Designing an antibody against a bacterial plasmid stabilization protein

The surface this antibody Fv covers on its target, a bacterial plasmid stabilization protein, spans an N-terminal strand and neighbouring helices, where hydrophobic side chains lie among charged ones. All structures and binding effects here are computed predictions, not measurements.

Target sequence: MKIIWSPLSLERAGEIADYIALDKTTAAVEWIEALFDKVEILKSSPEIARIVPESSREDIRELLFGNYRIVYLVNQNQISILTIRHGKQIMPIDELQA

Starting design: VH: QVQLQESGPGLVKPSETLSLTCTVSGGSVSDSDVQWGWIRQPPGKGLEWIGSIFNLTTTVYNPSLKSRVTISVDTSKNQFSLKMNSMTAADTAVYYCARDNTSWLVVYDSDDDDYEEYWGQGTLVTVSS VL: QSALTQPPSVSGAPGQRVAISCTGSSAGIVLFPHMHWYQQLPRTAPKLLIYGSNKRPSGVPDRFSGSQSGTSASLVITGLQPEDEADYFCQSFDLSLLAAVFGTGTKVTVL

The predicted pose of the binder on its target:
């Protein structure tokens, strides 16, 4: 099972980590490491999380990580990390496209 | 097996635009699981990633070069290209094209066998008046 | 310039062990937590040697190994051979810049 990080998902991860680093640089590094560890769960359990409420697709799911939603697409041998959003942010539909 | 070959001028005058083309054989530039990138290396110095194109249309550029760089794909010729405006002597380098599915932008968190990276042999571009 | 610092050179006799460090800057750099390593023989294109911090592509001898802890990584060559004389670059992805970054490079000399 492969995990692919889209350019948008990497940009979102970087934006969040930069925000955390304004307070403590070590906290940002730890957050990034924990994020990638959390996503590793999807290799063995790709359907562990719920379908994204904003999407009508069963292959688009979200994994909760603290106050963030990790949104991903499930394919046969591949998981694509589409975006990462704060739980209180509006989810743009155009970010849910593969 | 996928092969990549750079082509374009070896000499560019200051302030002019560099245009390079990478011809892909043994594979398709339309492949959606990979990125197509440009990397340069000044003589005797290290490597600098210029930018990549993913899924034919999604481009990501090195922020230090973003204002002067364009990467595009020509599917009918199975090629991708680099344009770099406003060339200076500091842009003298060997320019490489490459295909990557692991290390740059499309990051596979995979344990084996899915890794494939191919580089062209490089072309020296000298910027001189 | 490069956020990934390597020693400019290391040397060893044939059969010896050499190690190359690659260290991310502590000044606000957030890297993807995987480090890759490239070997560049004279007048050739770089070749991927280690990916995902510690994995070898097919055809890379097992005397090459990689490890990573945080923003620091190490490439180890055991049983040093004359053909290992080359430049070695680490590579990661800077999440703050949204850019691939290469290390400063290390020349390995076989004595």
């Amino acid at each position: 099972m492969k995990i692919i990080w889209s350019p948008l998902s990497l940009e979102r991860a970087g934006e969040i980590a930069d925000y955390i680093a304004l307070d403590k640089t070590t906290a940002a590094v730890e957050w990034i490491e924990a994020l990638f560890d959390k996503v590793e769960i999807l290799k063995s359990s790709p359907e562990i999380a719920r379908i994204v409420p904003e999407s009508s697709r069963e292959d688009i799911r979200e994994l909760l990580f603290g106050n963030y939603r990790i949104v991903y697409l499930v394919n046969q041998n591949q998981i694509s990390i589409l975006t990462i959003r704060h739980g209180k942010q509006i989810m743009p539909i155009d970010e849910l496209q593969a | 097996q996928v092969q990549l070959q750079e082509s374009g001028p070896g000499l560019v005058k200051p302030s002019e635009t560099l245009s390079l083309t990478c011809t892909v054989s043994g594979g398709s530039v339309s492949d959606s699981d990979v990125q197509w990138g440009w990397i340069r290396q000044p003589p005797g110095k290290g490597l600098e990633w210029i930018g990549s194109i993913f899924n034919l249309t999604t481009t990501v550029y090195n922020p230090s070069l973003k204002s002067r760089v364009t990467i595009s794909v020509d599917t009918s010729k199975n090629q991708f290209s680099l344009k770099m405006n406003s060339m200076t002597a500091a842009d003298t380098a060997v320019y490489y094209c490459a295909r990557d599915n692991t290390s740059w932008l499309v990051v596979y968190d995979s344990d084996d066998d899915d890794y494939e990276e191919y580089w062209g042999q490089g072309t020296l571009v000298t910027v001189s008046s | 310039q490069s956020a990934l610092t390597q020693p400019p050179s290391v040397s060893g006799a044939p059969g010896q062990r050499v190690a190359i460090s690659c260290t991310g800057s502590s000044a606000g750099i957030v890297l993807f937590p995987h480090m890759h390593w490239y070997q560049q023989l004279p007048r050739t294109a770089p070749k991927l040697l280690i990916y995902g911090s510690n994995k070898r592509p097919s055809g890379v001898p097992d005397r090459f190994s990689g490890s990573q802890s945080g923003t620091s990584a190490s490439l180890v060559i055991t049983g040093l051979q004359p053909e290992d004389e080359a430049d070695y670059f680490c590579q990661s992805f800077d999440l703050s810049l949204l850019a691939a970054v290469f290390g400063t490079g290390t020349k390995v000399t076989v004595l």

Numbering is sequential along each chain, not by an antibody scheme. Binder residues carry VH or VL; all others are the target's.

Q: VH L105 in CDR-H3 rests against P7. Before I order VH L105->V, does it hurt binding?

A: No, it is predicted to be essentially neutral. Valine only grazes W5 and L10, suggesting that leucine's contact is dispensable.

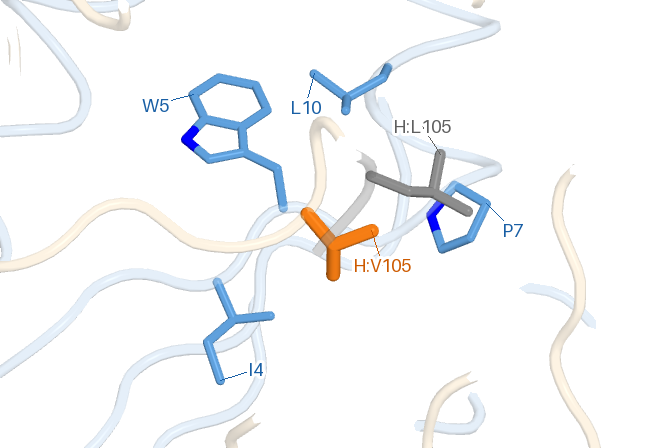
VH L105->V near I4, W5, P7 and L10, with the old side chain gray, the new orange and target residues blue. In every panel, a dashed line is a polar contact in that particular model; the discussion ignores those that don't recur across predictions.

Q: VH T58 grazes P7, VH L105 leans on it, VH D109 bonds to I3's backbone and pairs with K43, and VL L95 contacts L10 and I32. How does VH T58->A + VH L105->V + VH D109->P + VL L95->V affect recognition?

A: Predicted recognition suffers greatly, and no reliable pose emerges. Proline lacks both a backbone NH and a charge, a plausible but unisolated cause.

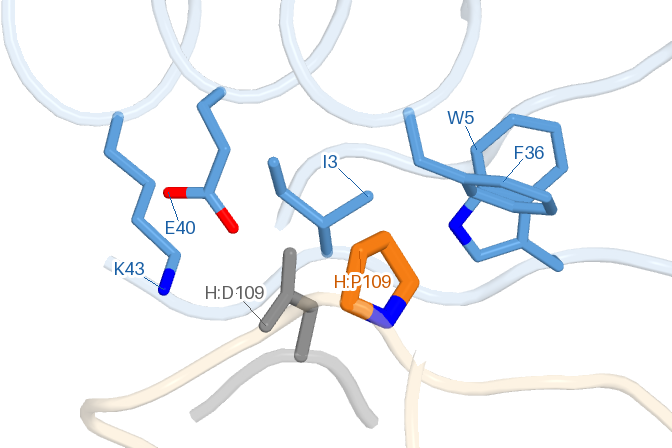
VH D109->P, overlaid on the earlier pose, near I3, E40 and K43.

Q: VH V107 bonds to W5's backbone, VL L31 brushes I32, VL L95 contacts L10 and I32, and VL S96 hydrogen-bonds to D18. What does VH V107->I + VL L31->D + VL L95->I + VL S96->Q do to affinity?

A: Predicted affinity falls sharply, leaving the binder's placement uncertain. A charge beside hydrophobic I32 may contribute.

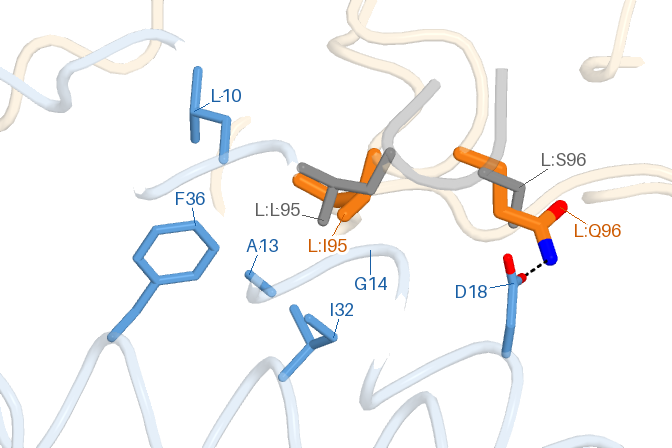
VL L95->I + VL S96->Q near L10, D18 and I32.

Q: VH F54 in CDR-H2 lies against P7. Does VH F54->V gain or lose affinity?

A: Neither; modelled affinity is conserved. Valine makes no lasting contact, so the ring seems optional.

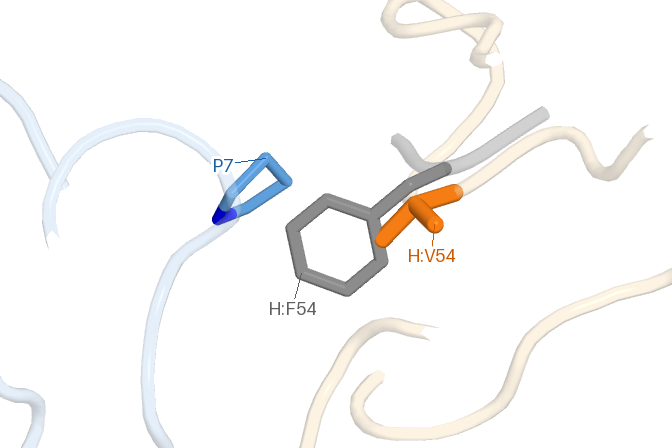
VH F54->V beside P7.

Q: VL P33 in CDR-L1 sits against F36. Does VL P33->K hurt binding?

A: No, it is predicted to help, and this mutant becomes the best design so far. Lysine lies along E33 and forms a salt bridge with D37, probably suiting the helix's acidic edge. The pose shifts, and VH D109 loses its bond to I3 but escapes like-charged E40.

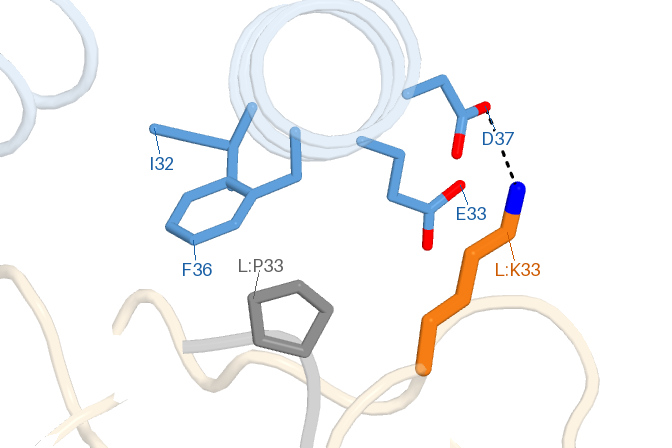
VL P33->K near E33, F36 and D37.

Q: VH V106 skims K2 and I3, while VH V107 now bonds to I3's backbone. How does VH V106->D + VH V107->Y affect recognition?

A: Computed recognition suffers badly, with no dependable pose. Added charge or bulk may disrupt pairing with the target's strand.

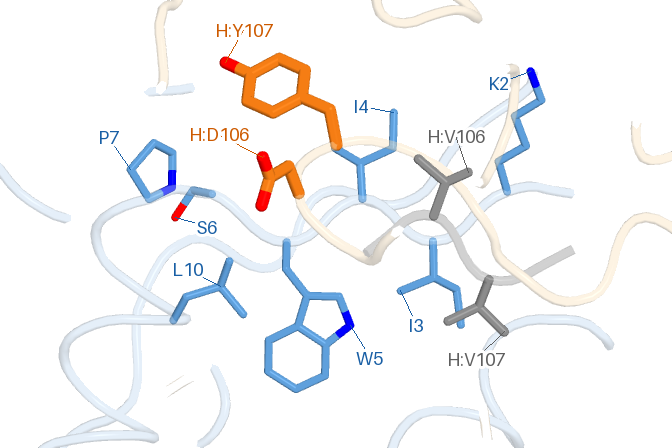
VH V106->D + VH V107->Y, overlaid on the earlier pose, near K2, I3, I4 and W5.

Q: VL L95 in CDR-L3 contacts L10 and I32, and VL S96 bonds to D18. What does VL L95->K + VL S96->A do to affinity?

A: Expected affinity drops steeply, and no convincing pose remains. Burying lysine among hydrophobic residues is probably costly, though alanine also removes a hydrogen-bonding group.

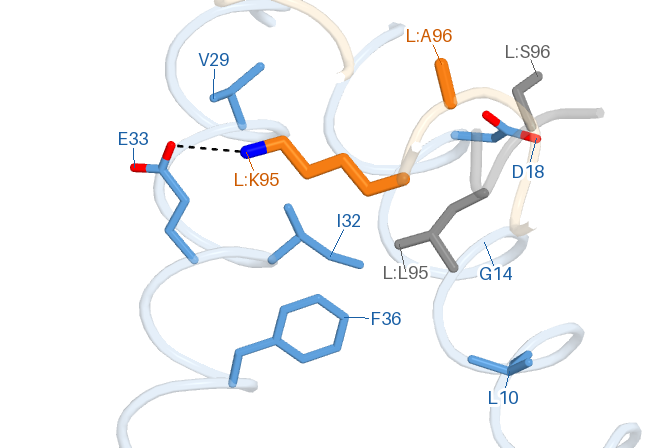
VL L95->K + VL S96->A near L10, D18 and I32.

Q: VL S26 in CDR-L1 just reaches T25. Does VL S26->N gain or lose affinity?

A: Neither, by prediction. Asparagine finds no stable partner, consistent with a peripheral position.

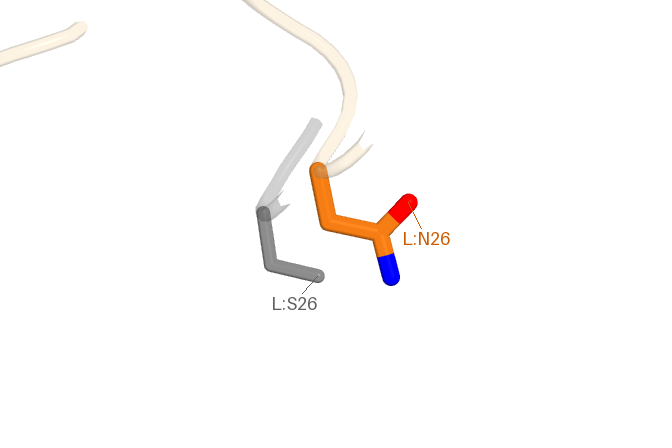
VL S26->N, with no target residue close enough to draw.

Q: VH D33 in CDR-H1 makes a backbone hydrogen bond with K2, VH W104 covers W5, S6 and P7, VL S96 bonds to D18, and VL L98 contacts L10 and E11. Does VH D33->Q + VH W104->V + VL S96->Y + VL L98->M hurt binding?

A: No, predicted binding is about the same. Glutamine keeps the bond and packs against K2, valine meets L10, tyrosine grazes D18, and methionine retains leucine's contacts. Gains and losses may cancel.

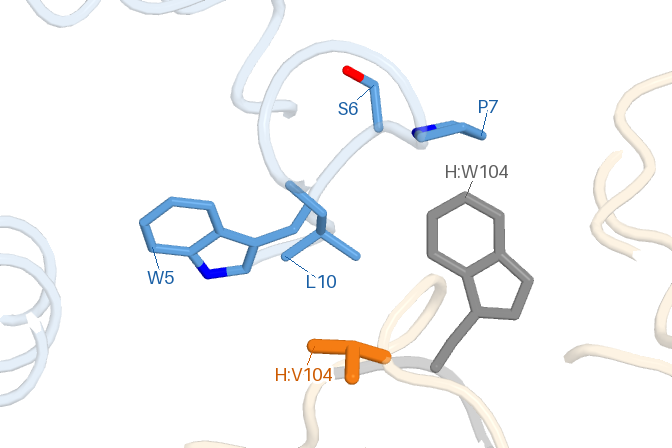
VH W104->V near W5, S6, P7 and L10.

Q: VH V106 skims K2 and I3, VL I29 contacts A17, VL H34 meets F36, and VL L98 touches L10 and E11. How does VH V106->I + VL I29->W + VL H34->F + VL L98->N affect recognition?

A: Predicted recognition improves, making this the best design so far. Tryptophan spreads across A17, A21, T25, A28, V29 and I32 and hydrogen-bonds to D18. Phenylalanine stays on F36, isoleucine brushes the strand, asparagine disengages, and VL S96 loses its bond. Tryptophan's broad coverage is a likely contributor, but the edits are not separated.

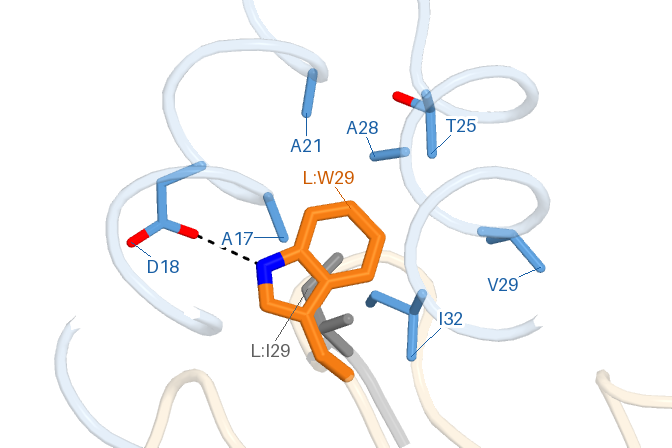
VL I29->W near A17, D18, A21, A28 and I32.

Q: VH T58 grazes P7, VL W29 covers that helical patch, VL F34 meets F36, and VL L95 contacts L10, A13 and I32. What does VH T58->W + VL W29->M + VL F34->E + VL L95->M do to affinity?

A: Computed affinity decreases greatly. VH W58 gains packing against S6 and P7, but VL M29 reaches only A17 and D18, VL E34 leaves F36, and VL M95 loses L10. Reduced hydrophobic coverage probably outweighs the gain.

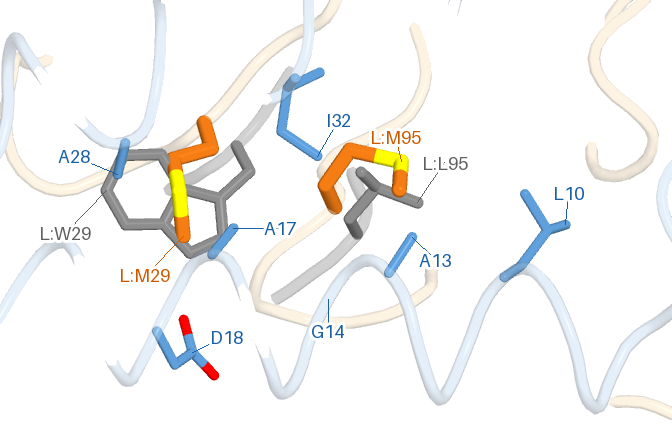
VL W29->M + VL L95->M near L10, A13, A17 and I32.

Q: VH T58 and VH S110 lightly touch P7 and K43 respectively, VL L31 contacts F36, and VL K33 pairs with D37. Does VH T58->P + VH S110->Q + VL L31->F + VL K33->Q gain or lose affinity?

A: It loses much predicted affinity. The pose shifts, with VH Q110 against K43 and VL F31 against I32 and F36, while VH P58 and VL Q33 hold nothing. The lost salt bridge may be part of the cost.

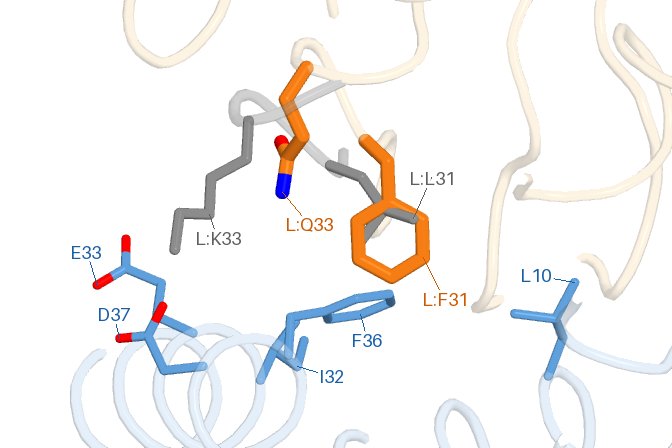
VL L31->F + VL K33->Q near I32, F36 and D37.

Q: VH I106 brushes the strand, VL W29 covers the helical patch, VL K33 pairs with D37, and VL N98 has no regular partner. Before I order VH I106->V + VL W29->I + VL K33->P + VL N98->L, does it hurt binding?

A: Yes, predicted binding suffers severely. Valine still skims the strand, proline regains F36 and leucine regains L10 and E11, but isoleucine leaves the patch and the salt bridge disappears. Those two losses plausibly dominate.

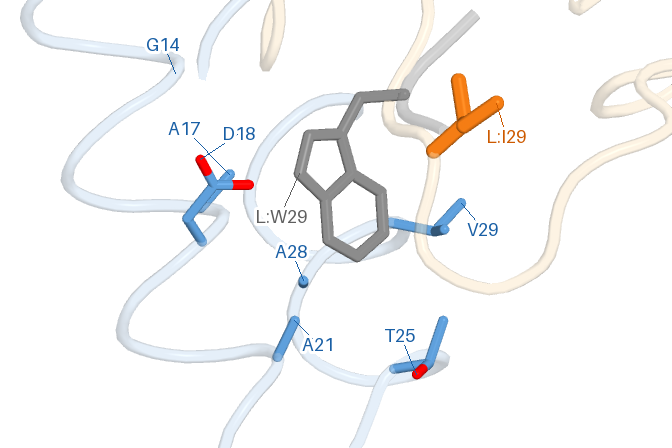
VL W29->I near A17, D18, A21 and A28.

Q: VH E116 in CDR-H3 makes no persistent contact with the target. How does VH E116->F affect recognition?

A: Modelled recognition suffers greatly, and the pose becomes unreliable. Interface contacts do not explain this; an effect on loop shape is possible.

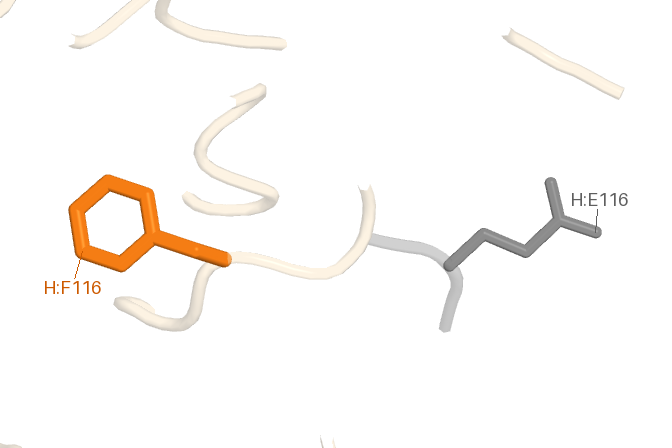
VH E116->F, overlaid on the earlier pose, with no target residue close enough to draw.

Q: VH I106 brushes I3, I4 and W5, and VL F34 meets F36. What does VH I106->N + VL F34->I do to affinity?

A: Predicted affinity decreases. Asparagine still grazes I3 and I4, while isoleucine loses F36. Lost aromatic packing or added polarity beside the strand could be responsible.

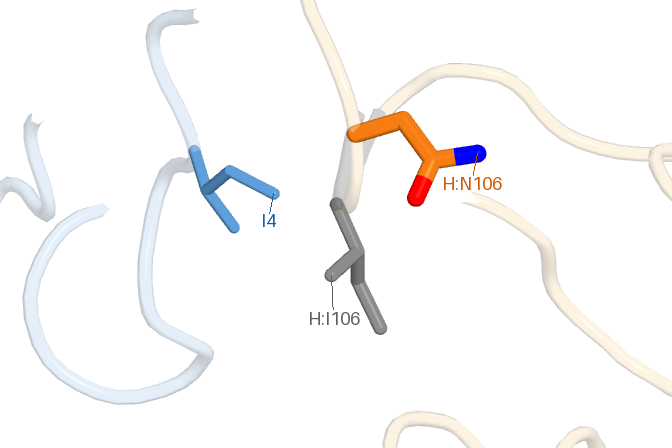
VH I106->N near I4, with the old binder overlaid on the new pose.

Q: VH L105 grazes W5 and L10, and VL S96 now lacks a steady partner. Does VH L105->V + VL S96->R gain or lose affinity against the best design so far?

A: It gains predicted affinity, and both edits are kept. Arginine forms a salt bridge with D18, and valine skims W5, S6, P7 and L10. Nearby, VH V107 settles against W5, VH D109 meets I3, and VH D114 pairs with K2. Valine alone is neutral in the starting design, which points toward arginine, although the background differs.

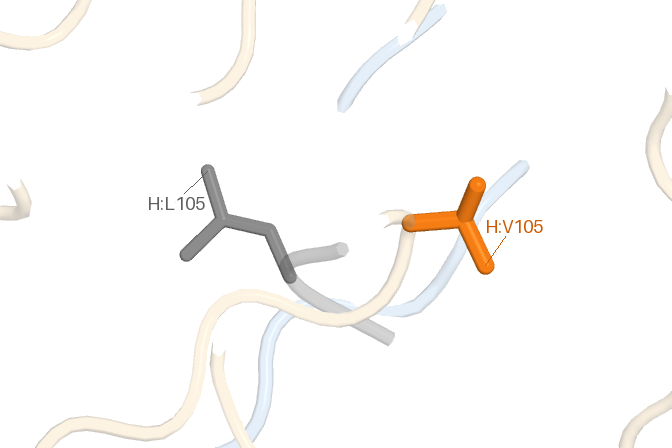
VH L105->V, with the old binder overlaid on the new pose and no target residue drawn.

This last mutant is the overall best, predicted to bind far better than the start. It carries VH L105->V + VH V106->I + VL I29->W + VL P33->K + VL H34->F + VL S96->R + VL L98->N.

Final design: VH: QVQLQESGPGLVKPSETLSLTCTVSGGSVSDSDVQWGWIRQPPGKGLEWIGSIFNLTTTVYNPSLKSRVTISVDTSKNQFSLKMNSMTAADTAVYYCARDNTSWVIVYDSDDDDYEEYWGQGTLVTVSS VL: QSALTQPPSVSGAPGQRVAISCTGSSAGWVLFKFMHWYQQLPRTAPKLLIYGSNKRPSGVPDRFSGSQSGTSASLVITGLQPEDEADYFCQSFDLRLNAAVFGTGTKVTVL

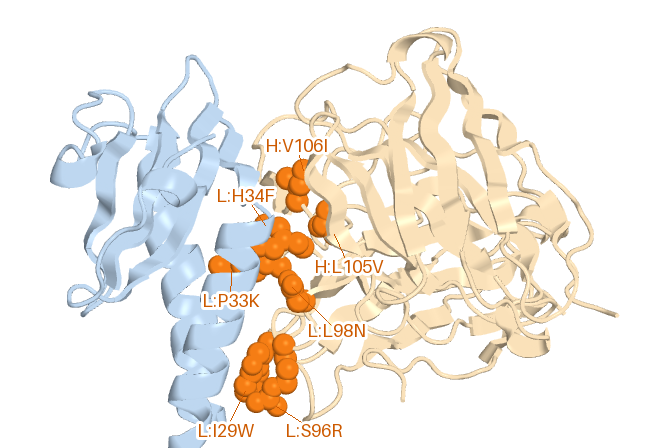
The final complex, with the target pale blue, the binder pale orange and side chains changed from the start as orange spheres.

On the helices, the predictions favor hydrophobic coverage flanked by positive charge: a large aromatic at VL 29 over A17, A21, A28 and I32, leucine at VL 95 on L10 and I32, and VL L31 and VL F34 on F36. Basic side chains at VL 33 and VL 96 meet D37 and D18. Of the retained edits, only the lysine shows a benefit on its own.

Along the strand, they favor keeping the backbone bonds of VH V107 and VH D109 to W5 and I3, an aliphatic residue at VH 106, and CDR-H3 aspartates facing K2 and K43. VH 54 and VH 105 tolerate valine.

They disfavor phenylalanine at VH 116 and, judging only from combined edits, smaller residues at VL 29, loss of the VL 33 lysine, charges at VL 31, VL 34, VL 95 or VH 106, extra bulk at VH 107, and proline at VH 109.